Side-chain replacements in a minibinder against a DUF3168 protein

The target was a DUF3168 domain-containing protein from Planococcaceae.

Target sequence: MIQTSLWPLQQAIFQRLSTDAAVMAIATGVHDAVEDGLVHPYITIGAPTTDPLATKNTFKEEVSVVIHAWSTYSGKKEAQEMLNTIMQAIGKGLSIEGPFKLLSVSYPSLQVIDDIDPRIKHGLASFTFTIKNI

Starting binder sequence: SRRREEVERFAREFAREHGLNWRLDVREGIITLRRDGREVSGYIYEYLRDPRRPFSEREFRRLFERLVRQL

Computed backbone of the complex, before any changes:
């Protein structure tokens, strides 16, 4: 039976980041949504998507995930360091539960952009994961 | 949606006033301004997704002005 990897992938990313020593040294926490009262700097994991630009056969998925860094440092340095740390952590590999095998992870697109809240420097790490049903 | 339309209307008018192009990634909540081969982006996801948050021309103008200064 063919299954989607969206939730297992989100959980695997969460586990990778929240248990990584370098990540937890630079961020106050890893979350799957922005919540009231979170202490900066923190990381959120965007919902995985297979958006209409992705092409896959019945046994593989190409899944896009954006991982967000939320920094209130006055310059871009903290957000840039958080993005590097996120990239290094994801590069160590993921354990995805269920009938799935991670085939590849893209080199991420990294950028720091302004937020409508002028206190925030917003880091974006955009990954594509290729996952096979087994 | 109403939020998307408000942002797009503001962006269109601002872009015309400043001689720039723009695009909106509604899924990610990212607005991008482009001029002379340079691009700059800002994050506006919460305005697009929170029905209780009213559109603020002042906040959007402030953001867009910060973006333009980087072009």
């Amino acid at each position: 039976m063919i299954q989607t990897s969206l939730w297992p992938l989100q959980q695997a990313i969460f586990q990778r980041l929240s248990t990584d020593a370098a990540v937890m040294a630079i961020a106050t926490g890893v979350h799957d949504a922005v919540e009231d009262g979170l202490v900066h700097p923190y990381i959120t994991i965007g919902a995985p998507t297979t958006d209409p630009l992705a092409t896959k056969n019945t046994f593989k998925e190409e899944v896009s995930v954006v991982i967000h860094a939320w920094s209130t440092y006055s310059g871009k340095k903290e957000a840039q360091e958080m993005l590097n740390t996120i990239m290094q952590a994801i590069g160590k590999g993921l354990s995805i539960e269920g009938p799935f095998k991670l085939l590849s992870v893209s080199y991420p697109s990294l950028q720091v952009i302004d937020d409508i809240d002028p206190r925030i420097k917003h880091g974006l790490a955009s990954f594509t994961f290729t996952i096979k049903n087994i | 949606s109403r939020r998307r339309e408000e942002v797009e209307r503001f962006a269109r008018e601002f872009a015309r006033e400043h001689g720039l192009n723009w695009r909106l990634d509604v899924r990610e909540g990212i607005i991008t301004l482009r001029r002379d081969g340079r691009e700059v982006s800002g994050y506006i996801y919460e305005y697009l997704r929170d029905p209780r948050r009213p559109f603020s021309e002042r906040e959007f103008r402030r953001l867009f002005e910060r973006l333009v200064r980087q072009l």

Every structure, and every gain, loss or lack of change in binding, was computed rather than measured.

The first trial changed the binder from E to Y at position 28, in a loop, and E to M at position 46, in helix 2. E28 had grazed target V66 and H68, and E46 target V34 and W70. The predicted result was a loss of binding relative to the starting design, which remained the baseline. The variant could not be placed reliably on the target, leaving the cause unclear.

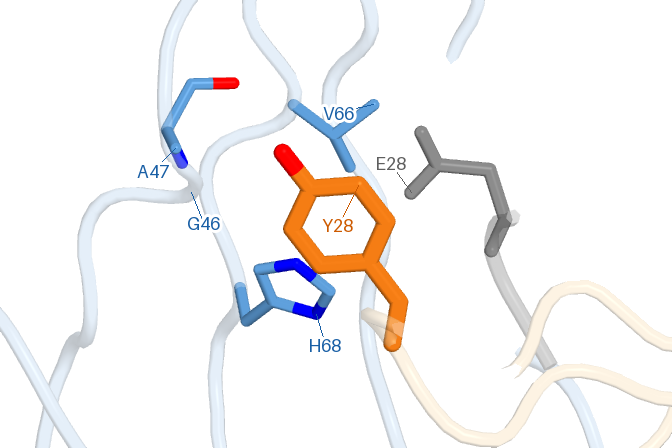
E to Y at position 28, with the old side chain gray, the new one orange, and target residues including V66 and H68 blue. Dashes in these pictures mark polar contacts in a single prediction; the text counts only contacts that most of the models share.

The second trial combined V to D at position 26, a loop site without lasting target contact, with E to R at position 59, in helix 3 against target I116. The variant was expected to bind more tightly and became the baseline. D26 made no lasting contact either, R59 still met I116, and binder I30 lost contact with target I113 and L124. These contacts did not explain the gain.

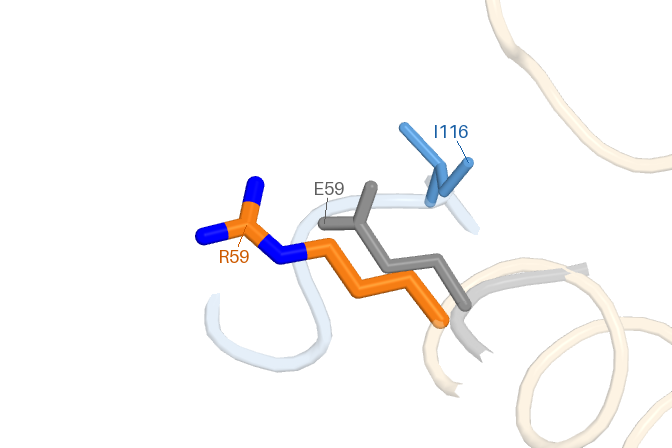
E to R at position 59, beside target I116.

Next came S to F at position 41 and Y to V at position 43, both in strand 3. S41 had rested on target I113. Y43 had lain against target H68, W70, D115 and H122, with backbone hydrogen bonds to D114 and I116. The pair yielded a far looser predicted binder, with no dependable bound arrangement, and was dropped. Valine probably could not cover the ring's surface, and phenylalanine may have crowded I113.

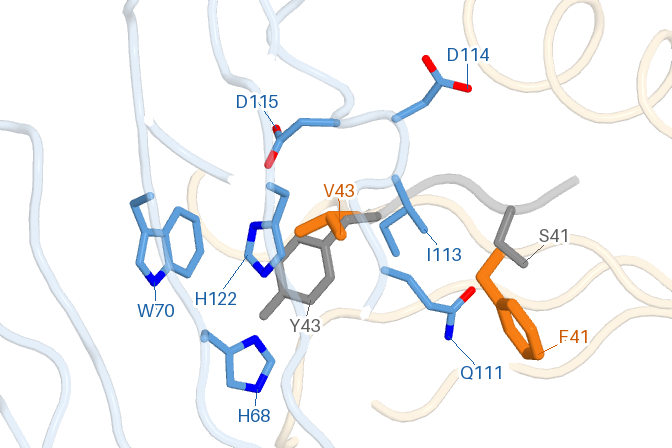
Y to V at position 43 and S to F at position 41, near target H68, W70, I113 and H122.

The fourth trial altered the same ring alone, by Y to N at position 43. Computed affinity was severely compromised, and tyrosine stayed. No convincing complex emerged. Asparagine could in principle make the same backbone hydrogen bonds, so the loss suggested that aromatic packing was needed to hold the strand against the target.

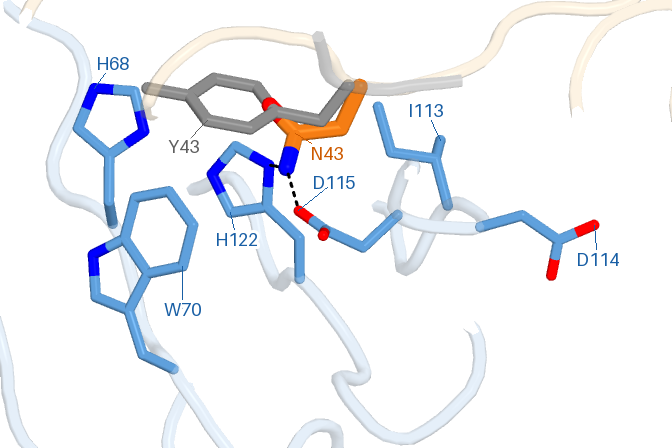
Y to N at position 43, near target H68, W70, D115 and H122.

The fifth trial placed S to W at position 41, facing target I113, alongside Y to H at position 43, facing the target's aromatic cluster. In the model, the pair appeared to disfavor binding strongly and was discarded. The binder found no clear seat on the target. Histidine may have been too small and polar, or tryptophan too bulky, but their effects could not be separated.

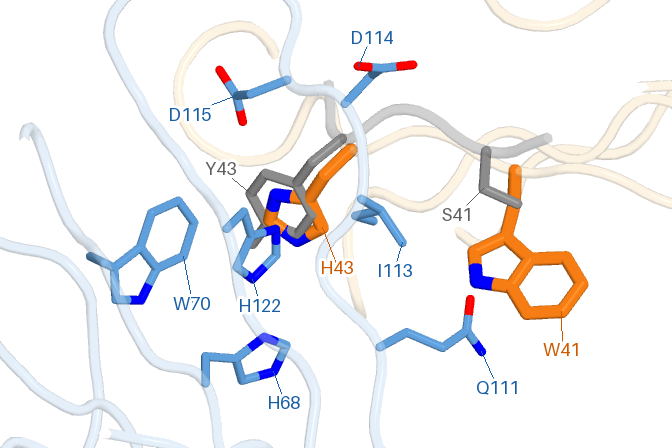
Y to H at position 43 and S to W at position 41, near target H68, W70, I113 and H122.

In helix 3, L to E at position 63 replaced a side chain that had pressed against target I116. When this was modeled, the complex was greatly destabilized, so leucine was retained. No reliable bound structure remained. The likely cause was the cost of stripping water from a carboxylate to set it against a hydrophobic side chain, perhaps compounded by nearby target aspartates.

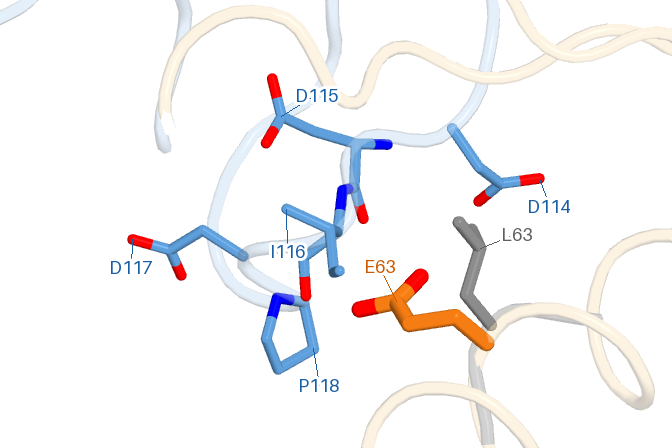
L to E at position 63, overlaid on the baseline complex near target D114 through P118.

The seventh trial paired R to E at position 59, which touched target I116, with E to D at position 65, a helix 3 site lacking a regular target partner. Predicted binding was roughly at parity with the baseline, which was kept. E59 still touched I116, while binder R27 lost a contact with target T49. This hinted that the second trial's gain owed more to D26 than to R59, although the accompanying replacement left that uncertain.

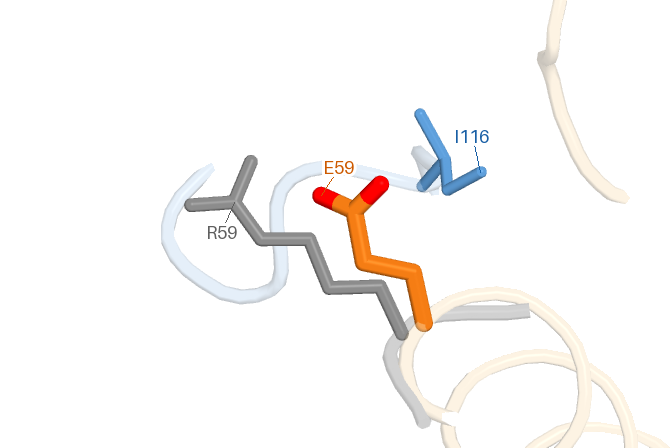
R to E at position 59, beside target I116.

Y to F at position 43 then removed only the hydroxyl from the ring lying against target H68, W70, D115 and H122. The variant was expected to bind more weakly and was set aside. F43 preserved those contacts and the backbone hydrogen bonds, and also reached target I113. Binder E28 gained a hydrogen bond to target H68, and binder I30 met target L124. The contacts thus did not account for the loss, though the hydroxyl may have suited this partly polar surface.

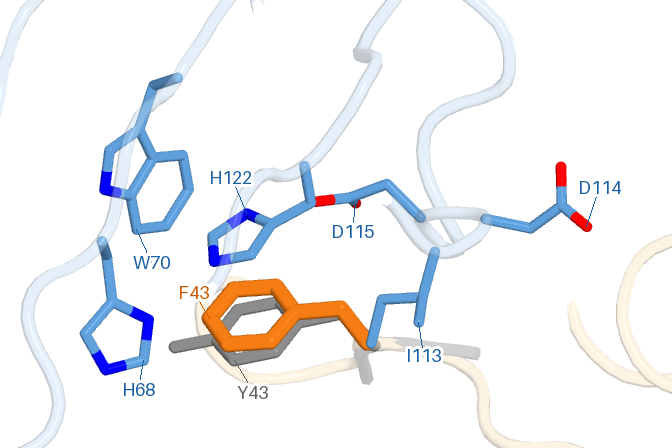
Y to F at position 43, near target H68, W70, I113 and H122.

The ninth trial made two replacements in helix 3, L to K at position 63 and R to L at position 66. L63 had contacted target I116. R66 had engaged the target through a salt bridge to D114, a hydrogen bond to the D115 backbone and packing against P118. The pair yielded a much looser binder in the prediction and was rejected. With no trustworthy complex to inspect, either a charge beside I116 or the loss of arginine's polar bonds was a plausible cause.

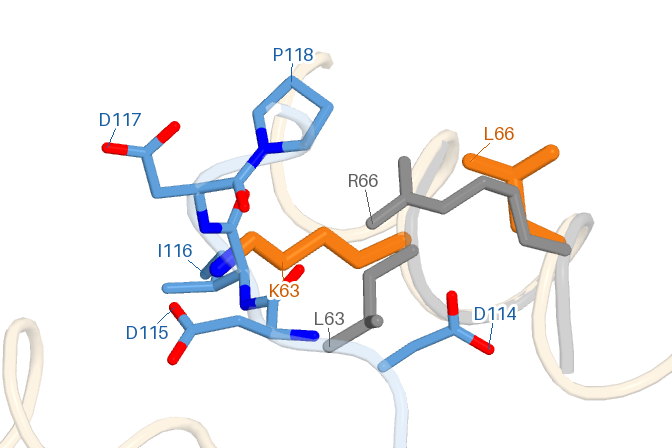
R to L at position 66 and L to K at position 63, overlaid on the baseline complex near target D114 through P118.

S to A at position 41 removed the hydroxyl from the side chain resting on target I113. Predicted affinity improved, and the variant became the baseline. A41 kept the contact, and binder I30, in strand 2, regained its own with I113. A methyl group probably suited the isoleucine better than a polar hydroxyl did, without the bulk of the rings tried earlier.

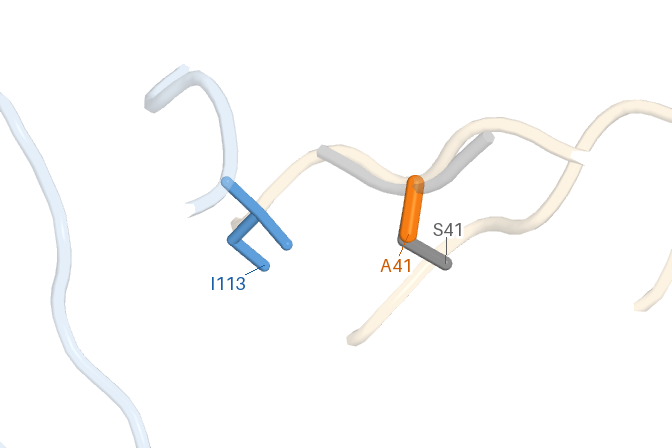
S to A at position 41, beside target I113.

The eleventh trial joined G to Y at position 42, in strand 3, with R to N at position 52, in a loop. G42 had brushed target I113 and D114, and R52 had formed a salt bridge with target D36. Together they appeared to disfavor computed binding heavily, and neither was kept. The bound position became uncertain. Tyrosine may have obstructed the close approach of the strands, though the lost salt bridge could also have mattered.

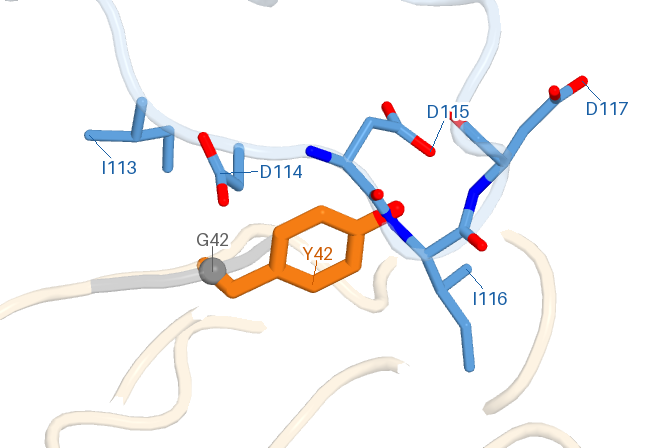
G to Y at position 42, overlaid on the baseline complex near target I113 through D117.

G to L at position 42, close to target I113 and D114, was then combined with L to K at position 63, against target I116. The modeled complex was severely destabilized, and the baseline stood. No credible placement was found. Crowding at the strand and a charge against I116 both fitted earlier results, but neither replacement was tested alone.

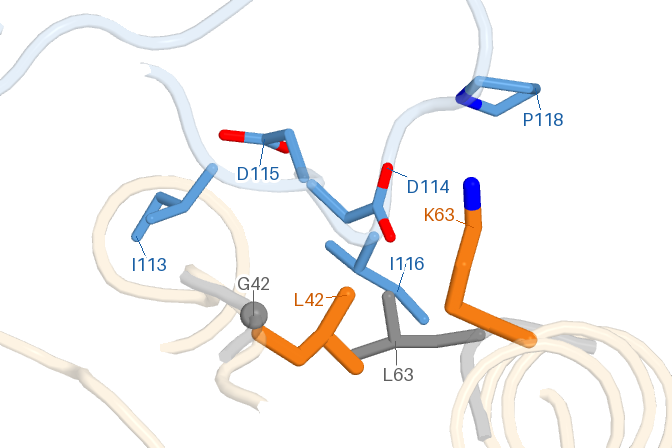
L to K at position 63 and G to L at position 42, near target I113, D114 and I116.

The thirteenth trial introduced L to A at position 67 and Q to R at position 70, toward the end of helix 3. L67 had leaned on target D114, and Q70 had hydrogen-bonded to it. The result was a large predicted loss, and both original residues stayed. The variant had no well-defined binding mode. Any attraction between arginine and aspartate apparently failed to make up for the original packing and hydrogen bond.

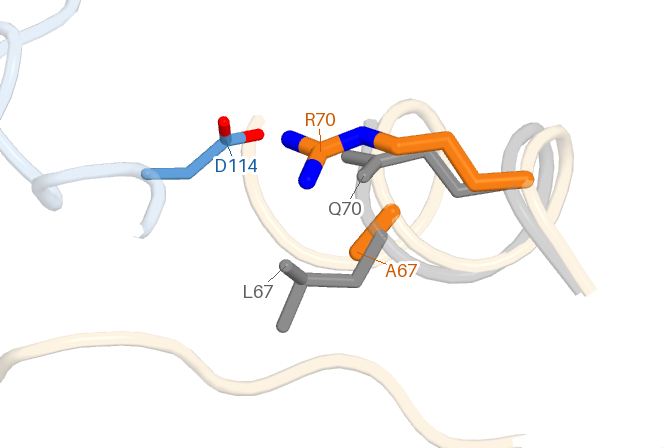
Q to R at position 70 and L to A at position 67, overlaid on the baseline complex near target D114.

The next trial made N to E at position 21, a strand 1 site with no persistent target contact, and R to K at position 59, against target I116. Tighter binding was expected of this variant, and both replacements entered the baseline. K59 still touched I116 and E21 acquired no partner, so the contacts revealed neither the reason nor which replacement was responsible.

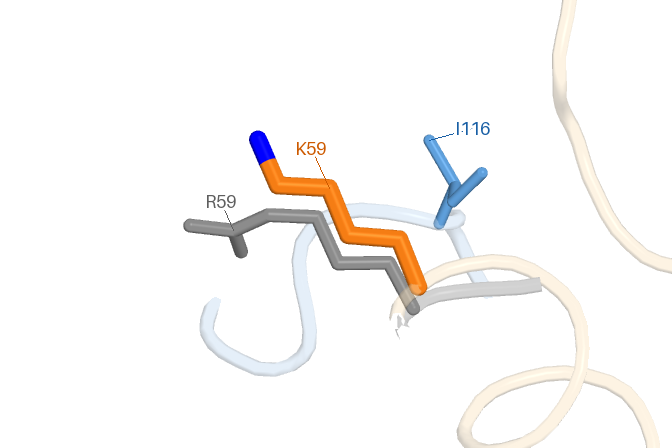
R to K at position 59, beside target I116.

The fifteenth trial coupled E to R at position 46, which had skimmed target V34 and W70, with E to D at position 65, which had no regular contact. This yielded a looser predicted binder and was not carried forward. R46 nevertheless settled against V34 and W70 and formed a salt bridge with target D36, while D65 remained unengaged. The contacts left the loss unexplained, a reminder that an added salt bridge need not improve a design.

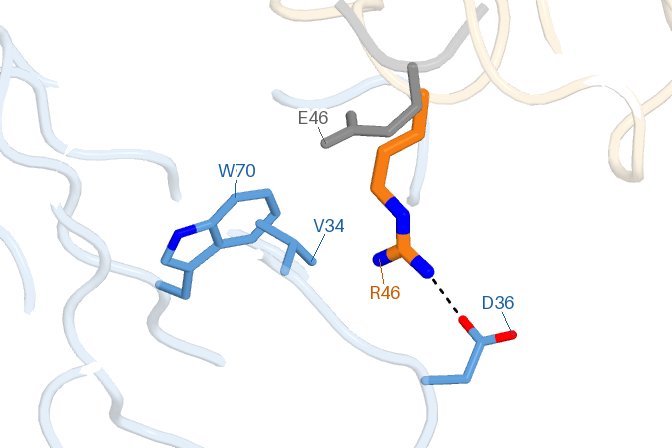
E to R at position 46, near target V34, D36 and W70.

L to F at position 63 enlarged the hydrophobic group facing target I116. Computed affinity was compromised, though less than with glutamate, and leucine remained. F63 touched target D114, D115 and I116. Binder E28 met target V66 and binder R66 hydrogen-bonded to the I116 backbone, but binder Y43 lost contact with target I113. The ring probably had suitable chemistry but a shape that disturbed neighboring packing.

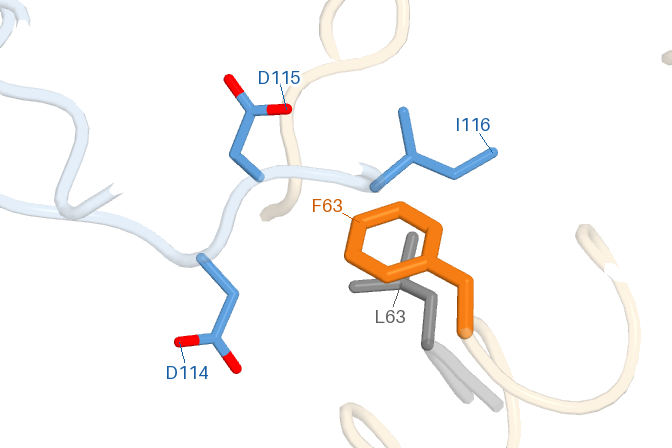
L to F at position 63, near target D114, D115 and I116.

The seventeenth trial combined E to T at position 39, a strand 3 site without sustained target contact, with K to R at position 59, against target I116. The pair appeared to disfavor binding in the model and was not adopted. R59 kept the contact and T39 gained none. Together with the fourteenth trial, this suggested a preference for lysine over arginine, although neither trial isolated it.

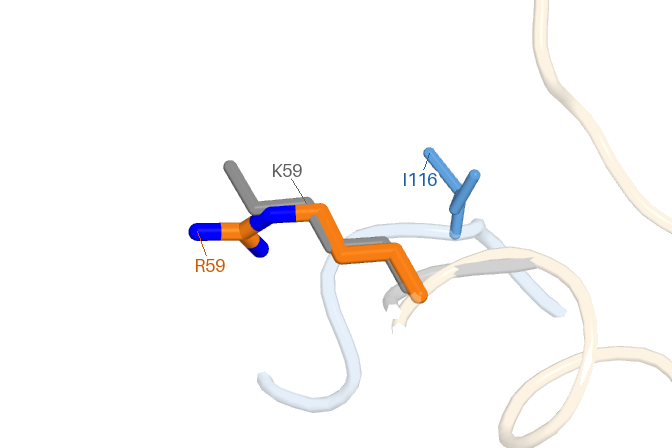
K to R at position 59, beside target I116.

The best design was therefore that of the fourteenth trial, predicted to bind far better than the start and with a confidently modeled interface. It carried N to E at position 21, V to D at position 26, S to A at position 41 and E to K at position 59.

Final binder sequence: SRRREEVERFAREFAREHGLEWRLDDREGIITLRRDGREVAGYIYEYLRDPRRPFSERKFRRLFERLVRQL

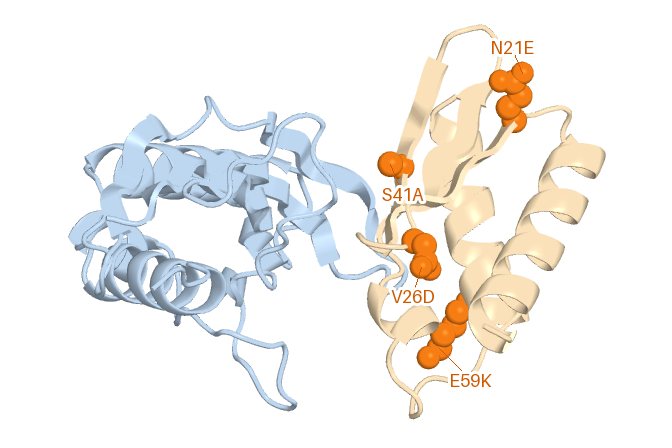
The final complex, with the target pale blue, the binder pale orange and side chains that differ from the start as orange spheres.

Overall, the predictions favored a binder that gripped target I113 through P118 with a strand and a helix. On the strand, they favored alanine at position 41, which joined binder I30 against target I113 and made a backbone hydrogen bond to target D114. They also favored keeping glycine at 42 and tyrosine at 43, whose ring covered target H68, W70 and H122. On the helix, leucine at 63 best suited target I116, which binder I44, Y47, K59 and F60 also surrounded. Binder R66, L67 and Q70 held target D114, D115 and P118, although they, like G42, were tested only in paired replacements. The predictions argued against losing the ring or its hydroxyl at 43, against charge or extra bulk at 63 and, less certainly, against large side chains at 41 and 42.